Interviewer: The target is 50S ribosomal protein L29 from Oscillibacter: MSVYTTEELLEAKRSIASTLGKCEKAVLKLAPGKSQHTLTVRRIRAFQISLELIDQALKDAEPEITTNL

The starting antibody Fv is: VH: EVQLVQSGAEVKKPGSSVKVSCKASGYTYTIYLIHWVRQAPGQGLEWIGEINMLSGRTNYNQKFKDRATLTVDKSTSTAYMELSSLRSEDTAVYYCARNDLVIGPGDPLDIWGQGTLVTVSS VL: DIQMTQSPSSVSASVGDRVTITCKASQGDRLYFAWYQQKPGKSPKLLIYAANNLASGVPSRFSDSGSGTDFTLTISSLQPEDFATYFCQQTRYRPYTFGGGTKVEIK

Co-folded model of the target and the binder:
Amino acid sequence: MSVYTTEELLEAKRSIASTLGKCEKAVLKLAPGKSQHTLTVRRIRAFQISLELIDQALKDAEPEITTNL
Amino acid sequence: EVQLVQSGAEVKKPGSSVKVSCKASGYTYTIYLIHWVRQAPGQGLEWIGEINMLSGRTNYNQKFKDRATLTVDKSTSTAYMELSSLRSEDTAVYYCARNDLVIGPGDPLDIWGQGTLVTVSS
Amino acid sequence: DIQMTQSPSSVSASVGDRVTITCKASQGDRLYFAWYQQKPGKSPKLLIYAANNLASGVPSRFSDSGSGTDFTLTISSLQPEDFATYFCQQTRYRPYTFGGGTKVEIK
Repeated sequence: MSVYTTEELLEAKRSIASTLGKCEKAVLKLAPGKSQHTLTVRRIRAFQISLELIDQALKDAEPEITTNL
Repeated sequence: EVQLVQSGAEVKKPGSSVKVSCKASGYTYTIYLIHWVRQAPGQGLEWIGEINMLSGRTNYNQKFKDRATLTVDKSTSTAYMELSSLRSEDTAVYYCARNDLVIGPGDPLDIWGQGTLVTVSS
Repeated sequence: DIQMTQSPSSVSASVGDRVTITCKASQGDRLYFAWYQQKPGKSPKLLIYAANNLASGVPSRFSDSGSGTDFTLTISSLQPEDFATYFCQQTRYRPYTFGGGTKVEIK
């Protein structure tokens, strides 16, 4: 069971996804093989892992068959 | 703009294998999860599995676990679906589709490839 | 596996009609639920996901609603380009499953 509420997890996902989207756009402007490109790719990877963990926590919350969000 | 372009139609004999490719083009850094879904003629949609384009991590529909293999070539931004031991019931259009983690919760498939018809006949 | 029971299997309707399509899931929630449109010979196209989030370019005449495991797609005023087959999908539990489809046809 997650310590965090569904609302907290959704807000965290929204915030991290927004930042990930900015990094994805930025990496297209960076030269592959340069240090700034490498750092941005590592950040993209870290945010992807975070979003996957948040999505798993959202799915691990006990489902309420009768409740809409 | 991101596009998913699939390999061409295939005609296969029962017992053989098919390998369908799905190449991502455009802004490929936005493609993290590729799902594979098939549609038999006049039928609905059936989820085969998914692959993470960066890690290669897979999840399979148990129905296909023994016959389906999903792989990725990161250097070409291409996902592959191989289905072995083909039967006539495997005749279908096979789609790849993207789940973009940025779009929001719910794992929607927001971009689809054009589909690959696989026909299995004697 | 999550069963997705979609109804009706087909609808005959005229331009301007209000059309409703339902899906019942054996388990799930509205957050992990999506609707797709498919025209003959074409790939499915995402319409709505995660409780009434319209995909890019989808007109506002499309909406969804639902509670518990009952979900409804509504087309408030059917247009000629809306004649297609519609599918629901749940993504809460693997394997992800789709409804059987609803074909919307010209009356």

Designer: Every structure and binding outcome here comes from computation rather than measurement.

Interviewer: Does H:N52->S, in CDR-H2, improve binding over the starting design?

Designer: Yes, predicted binding improves, and this variant becomes the reference. Both side chains hydrogen-bond to target E52 (target residues take no prefix, and each chain is numbered sequentially). The pose shifts, and H:L54 gains contact with I49. The shorter serine may let the loop settle closer while keeping its bond.

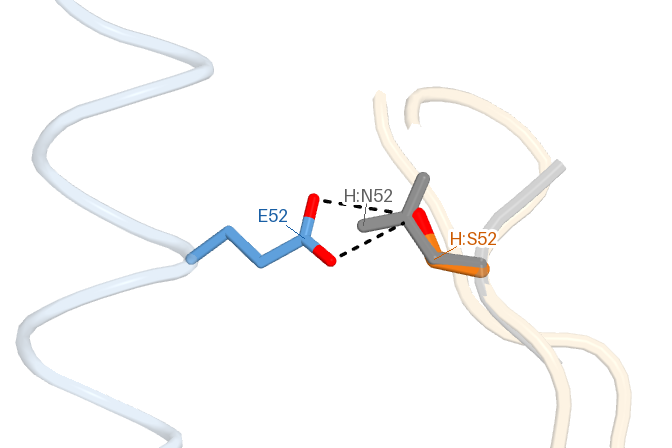
H:N52->S beside E52, with the old binder laid onto the new pose, the old side chain gray, the new one orange and the target blue. These views use one predicted model apiece and draw its polar contacts as dashes; some don't hold up in repeat predictions, and the text doesn't count them.

Interviewer: Does H:I103->L, in CDR-H3, leave binding unchanged?

Designer: Yes, predicted binding is about the same, so the reference stays. Neither residue makes a lasting target contact in this comparison, which may be why moving the side chain's branch matters little.

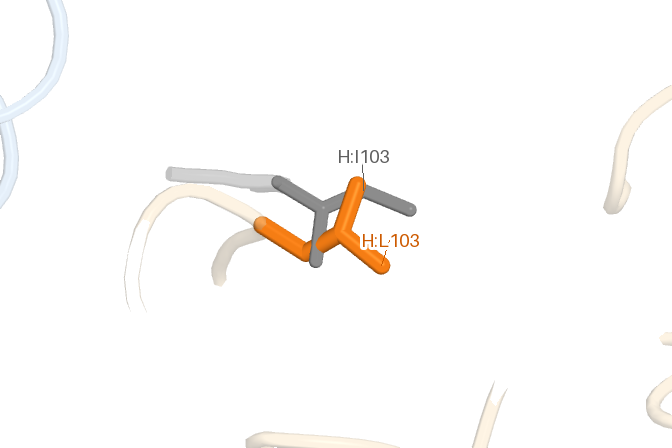
H:I103->L, with no target residue near enough to draw.

Interviewer: Is L:Y93->V, in CDR-L3, expected to increase affinity?

Designer: No, little change is expected, and tyrosine stays. Its ring lies against the target loop at A61, E62 and P63, whereas valine only grazes E62. The pose shifts, trading contacts elsewhere: H:I31 replaces H:L101 against L51, H:V102 moves from L20 to A17, and H:D107 loses a salt bridge to K13. The gains may offset the losses.

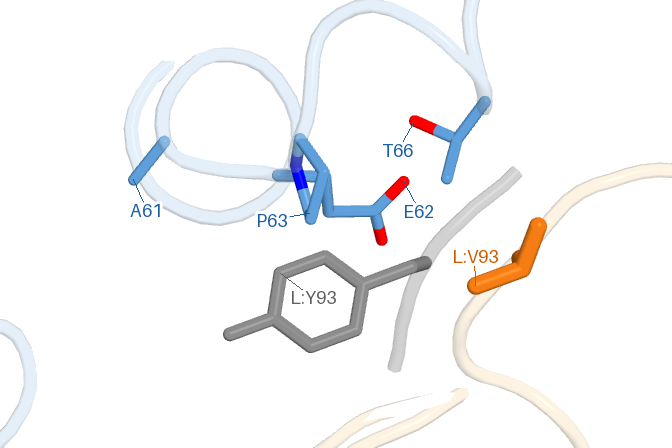
L:Y93->V with target A61, E62, P63 and T66.

Interviewer: Compared with the reference, does H:I31->P, in CDR-H1, improve binding?

Designer: Yes, predicted binding improves greatly, making this the new reference. Isoleucine touches Q48, while proline rests against both Q48 and L51. In the shifted pose, H:Y27 contacts and hydrogen-bonds to E24, H:Y29 leaves V27 and V41 for L20, and H:L101 lets go of L51. Proline restricts the backbone, so it may hold the loop in a shape that suits these target helices.

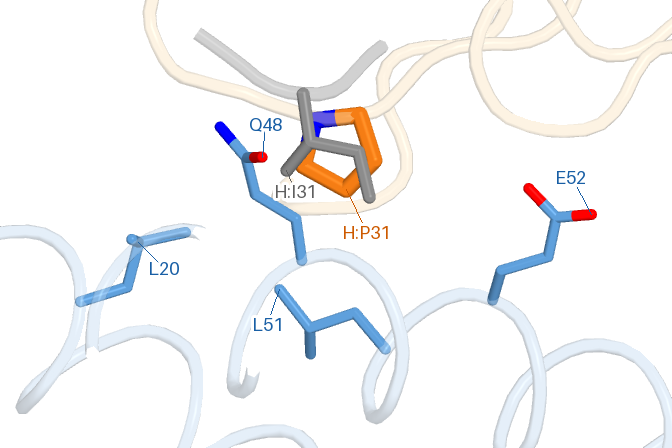
H:I31->P with target L20, Q48, L51 and E52.

Interviewer: Does L:R92->E, in CDR-L3, leave binding unchanged?

Designer: No, modelled binding drops sharply, so arginine stays. It hydrogen-bonds to the backbone of K59 and A61, while glutamate finds no stable partner. Arginine can donate hydrogen bonds to backbone carbonyls and glutamate cannot, which probably explains the drop. New contacts from L:Y93 to I65 and from L:R94 to K59 do not compensate.

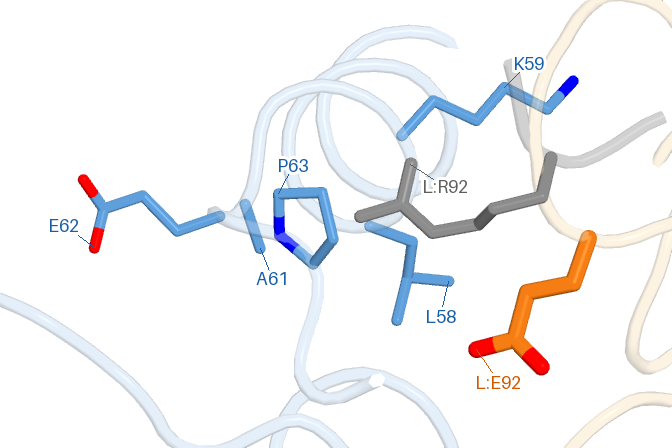
L:R92->E with target L58, K59, A61, E62 and P63.

Interviewer: Is L:D29->N, in CDR-L1, expected to raise affinity?

Designer: No, about the same affinity is expected, and the reference stands. Aspartate only brushes P63 and E64, and asparagine has no persistent contact. H:D107 gains a salt bridge to K13 without evident benefit. The charge at this peripheral position seems to matter little.

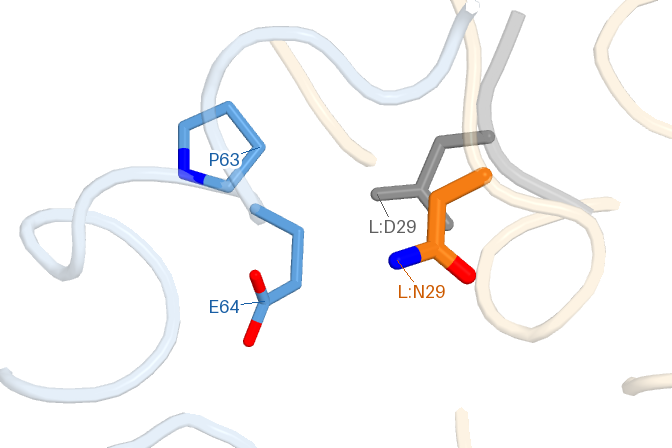
L:D29->N with target P63 and E64.

Interviewer: Does the H:V102->T variant, in CDR-H3, bind better than the reference?

Designer: No, predicted binding is on a par, so valine remains. Both residues sit against A17, and elsewhere L:Y93 picks up P63. Threonine has nearly the shape of valine, which apparently serves here despite its polar hydroxyl.

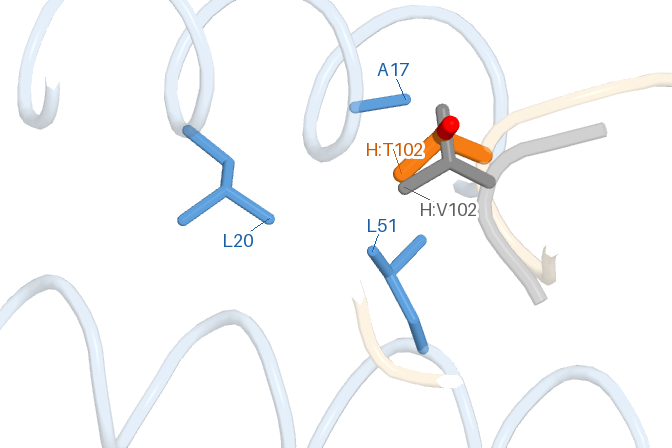
H:V102->T with target A17, L20 and L51.

Interviewer: Is binding unchanged by H:Y29->K, in CDR-H1?

Designer: No, computed binding falls steeply, and tyrosine is kept. It covers L20, G21 and E24, of which lysine reaches only E24. The backbone hydrogen bond to Q48 survives, but H:Y27 loses its hold on E24. A positive charge near that glutamate seems a poor replacement for a broad ring lying on the helix.

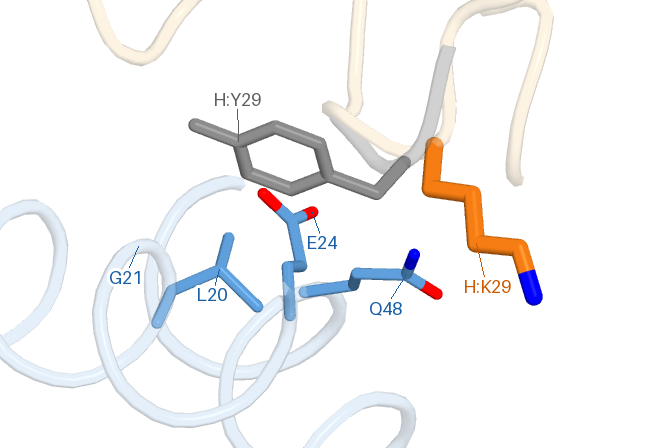
H:Y29->K with target L20, G21, E24 and Q48.

Interviewer: Is H:P31->A expected to increase affinity?

Designer: No, a large decrease is expected, so proline stays. Alanine keeps Q48 but misses L51. Nearby, H:Y27 loses its bond and packing with E24, and H:Y29 loses G21. That spreading loss suggests proline also positions its CDR-H1 neighbours.

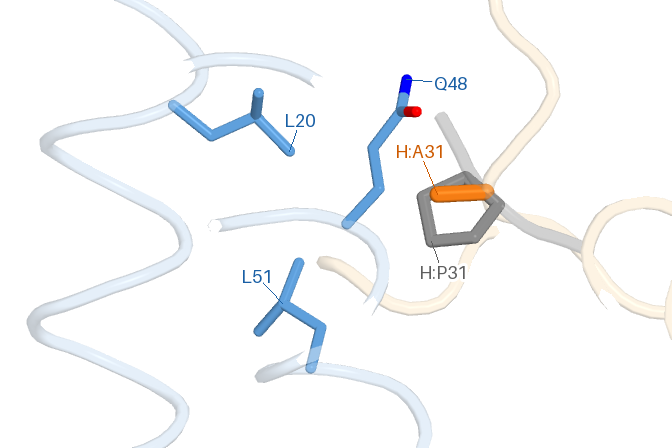
H:P31->A with target L20, Q48 and L51.

Interviewer: Against the reference, does H:P31->H improve binding?

Designer: No, predicted binding declines greatly, and the reference holds. Histidine also touches Q48 without L51. The pose shifts and H:L101 takes up L51, but H:Y27 parts from E24 and H:Y29 from L20. With isoleucine, alanine and histidine all well behind, proline's constrained shape looks more important than size alone.

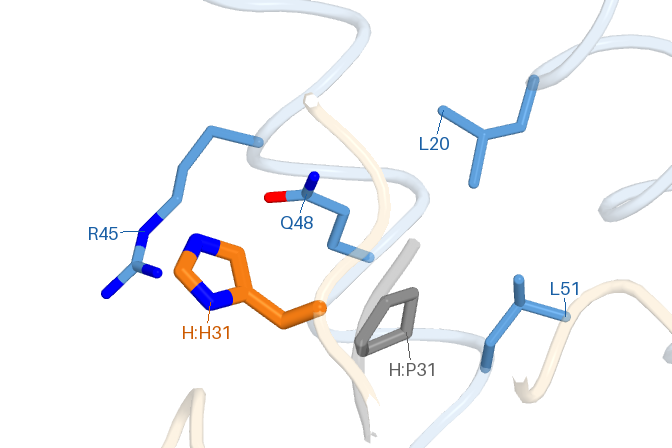
H:P31->H with target L20, R45, Q48 and L51.

Interviewer: Does H:Y29->D leave binding as it is?

Designer: No, modelled binding goes far down, so tyrosine remains. Aspartate keeps the backbone bond to Q48 and touches E24, but puts two negative charges together and gives up L20 and G21. The pose shifts, and H:Y27 again loses E24. Since either charge fares badly, the missing ring is the likelier shared cause.

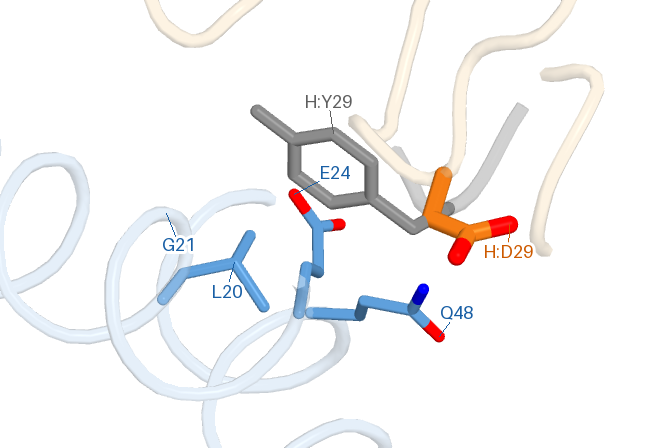
H:Y29->D with target L20, G21, E24 and Q48.

Interviewer: Is higher affinity expected from H:L101->N, in CDR-H3?

Designer: No, a large decrease is expected, and leucine stays. Asparagine keeps the backbone bond to K13 but exchanges packing against E52 and D55 for a hydrogen bond to D55. The pose shifts: H:Y27 loses its bond to E24 and H:R57 its packing against Q56, while H:L54 meets R45 and H:K74 nears that residue's like charge. Leucine's nonpolar bulk seems to seat the binder better, even beside acidic residues.

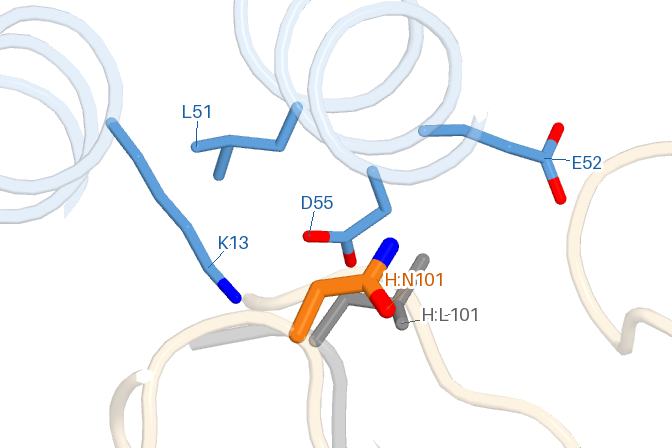
H:L101->N with target K13, L51, E52 and D55.

Interviewer: Does L:Y32->F, in CDR-L1, improve on the reference's binding?

Designer: No, predicted binding is comparable, so the substitution is not kept. Tyrosine leans on K59, whereas phenylalanine, lacking the hydroxyl, meets L10. Meanwhile L:R92 hydrogen-bonds to T6, L:Y93 touches P63 and L:R94 touches K59, possibly making up for the lost contact.

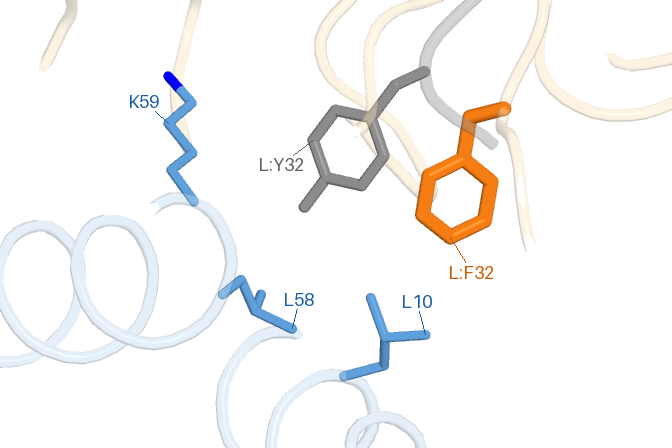
L:Y32->F with target L10, L58 and K59.

Interviewer: Does L:Y32->W leave binding unchanged?

Designer: Yes, it is essentially unchanged in the prediction, and tyrosine stays. Tryptophan also swaps K59 for L10, with L:R94 again meeting K59. The position appears to accept different aromatic rings, though nonaromatic residues are untested.

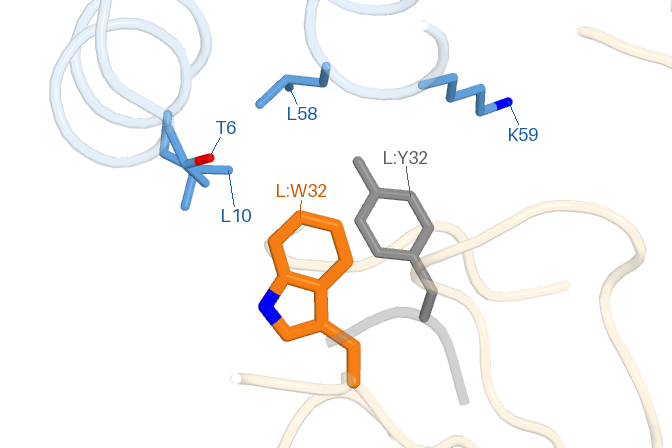
L:Y32->W with target T6, L10, L58 and K59.

Interviewer: Is H:D107->T, in CDR-H3, expected to increase affinity?

Designer: No, no real change is expected, so aspartate stays. It forms a salt bridge with K59 but sits near the negative D55. Threonine only skims K59, removing an attraction and a repulsion that may roughly cancel. Elsewhere, H:N99 gains a hydrogen bond to K59 and L:R94 a salt bridge to D60.

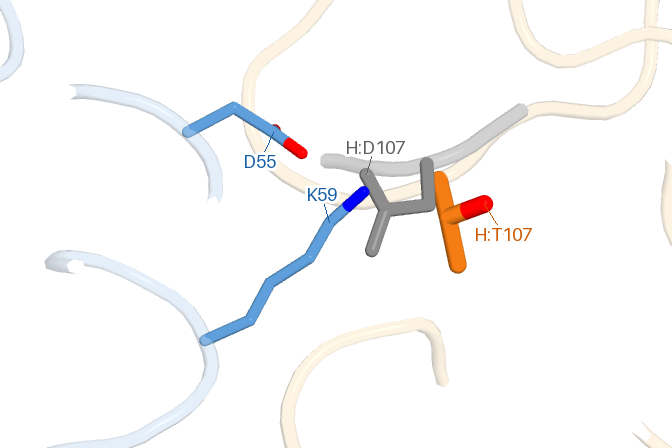
H:D107->T with target D55 and K59.

Interviewer: Which variant ranks best overall?

Designer: The one carrying H:N52->S and H:I31->P, with a confidently modelled interface and far better predicted binding than the start: VH: EVQLVQSGAEVKKPGSSVKVSCKASGYTYTPYLIHWVRQAPGQGLEWIGEISMLSGRTNYNQKFKDRATLTVDKSTSTAYMELSSLRSEDTAVYYCARNDLVIGPGDPLDIWGQGTLVTVSS VL: DIQMTQSPSSVSASVGDRVTITCKASQGDRLYFAWYQQKPGKSPKLLIYAANNLASGVPSRFSDSGSGTDFTLTISSLQPEDFATYFCQQTRYRPYTFGGGTKVEIK

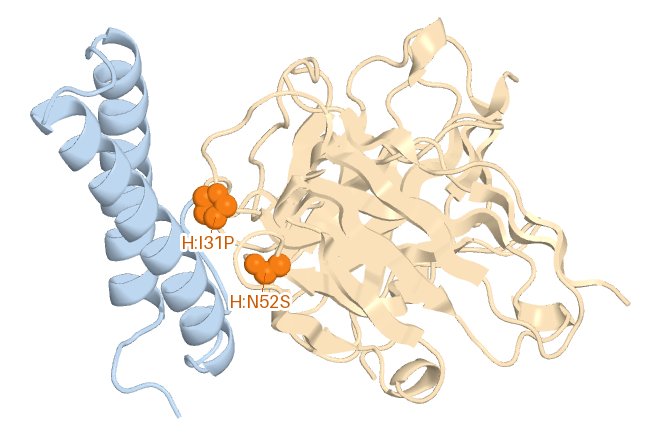
The whole final complex, with the target pale blue, the binder pale orange and the side chains that differ from the start as orange spheres.

Interviewer: What does this target want from a binder?

Designer: The predictions favor a closely fitted CDR-H1 against the target helices: proline at H:31 on Q48 and L51, tyrosine at H:29 across L20, G21 and E24, and H:Y27 bonded to E24. That bond vanishes in every heavy-chain variant that falls far behind, although no substitution tests H:Y27 itself. They also favor a small serine at H:52 bonding to E52, a nonpolar leucine at H:101 against E52 and D55, and arginine at L:92 bonding to the backbone of K59 and A61. K59 is further held by H:D107, L:Y32, L:T91 and L:Y96.

The substitutions tried at H:102, H:103, H:107, L:29, L:32 and L:93 are tolerated without predicted gain. The predictions argue against replacing the proline, trading the H:29 ring for a charge, putting polar asparagine at H:101, or reversing the charge at L:92.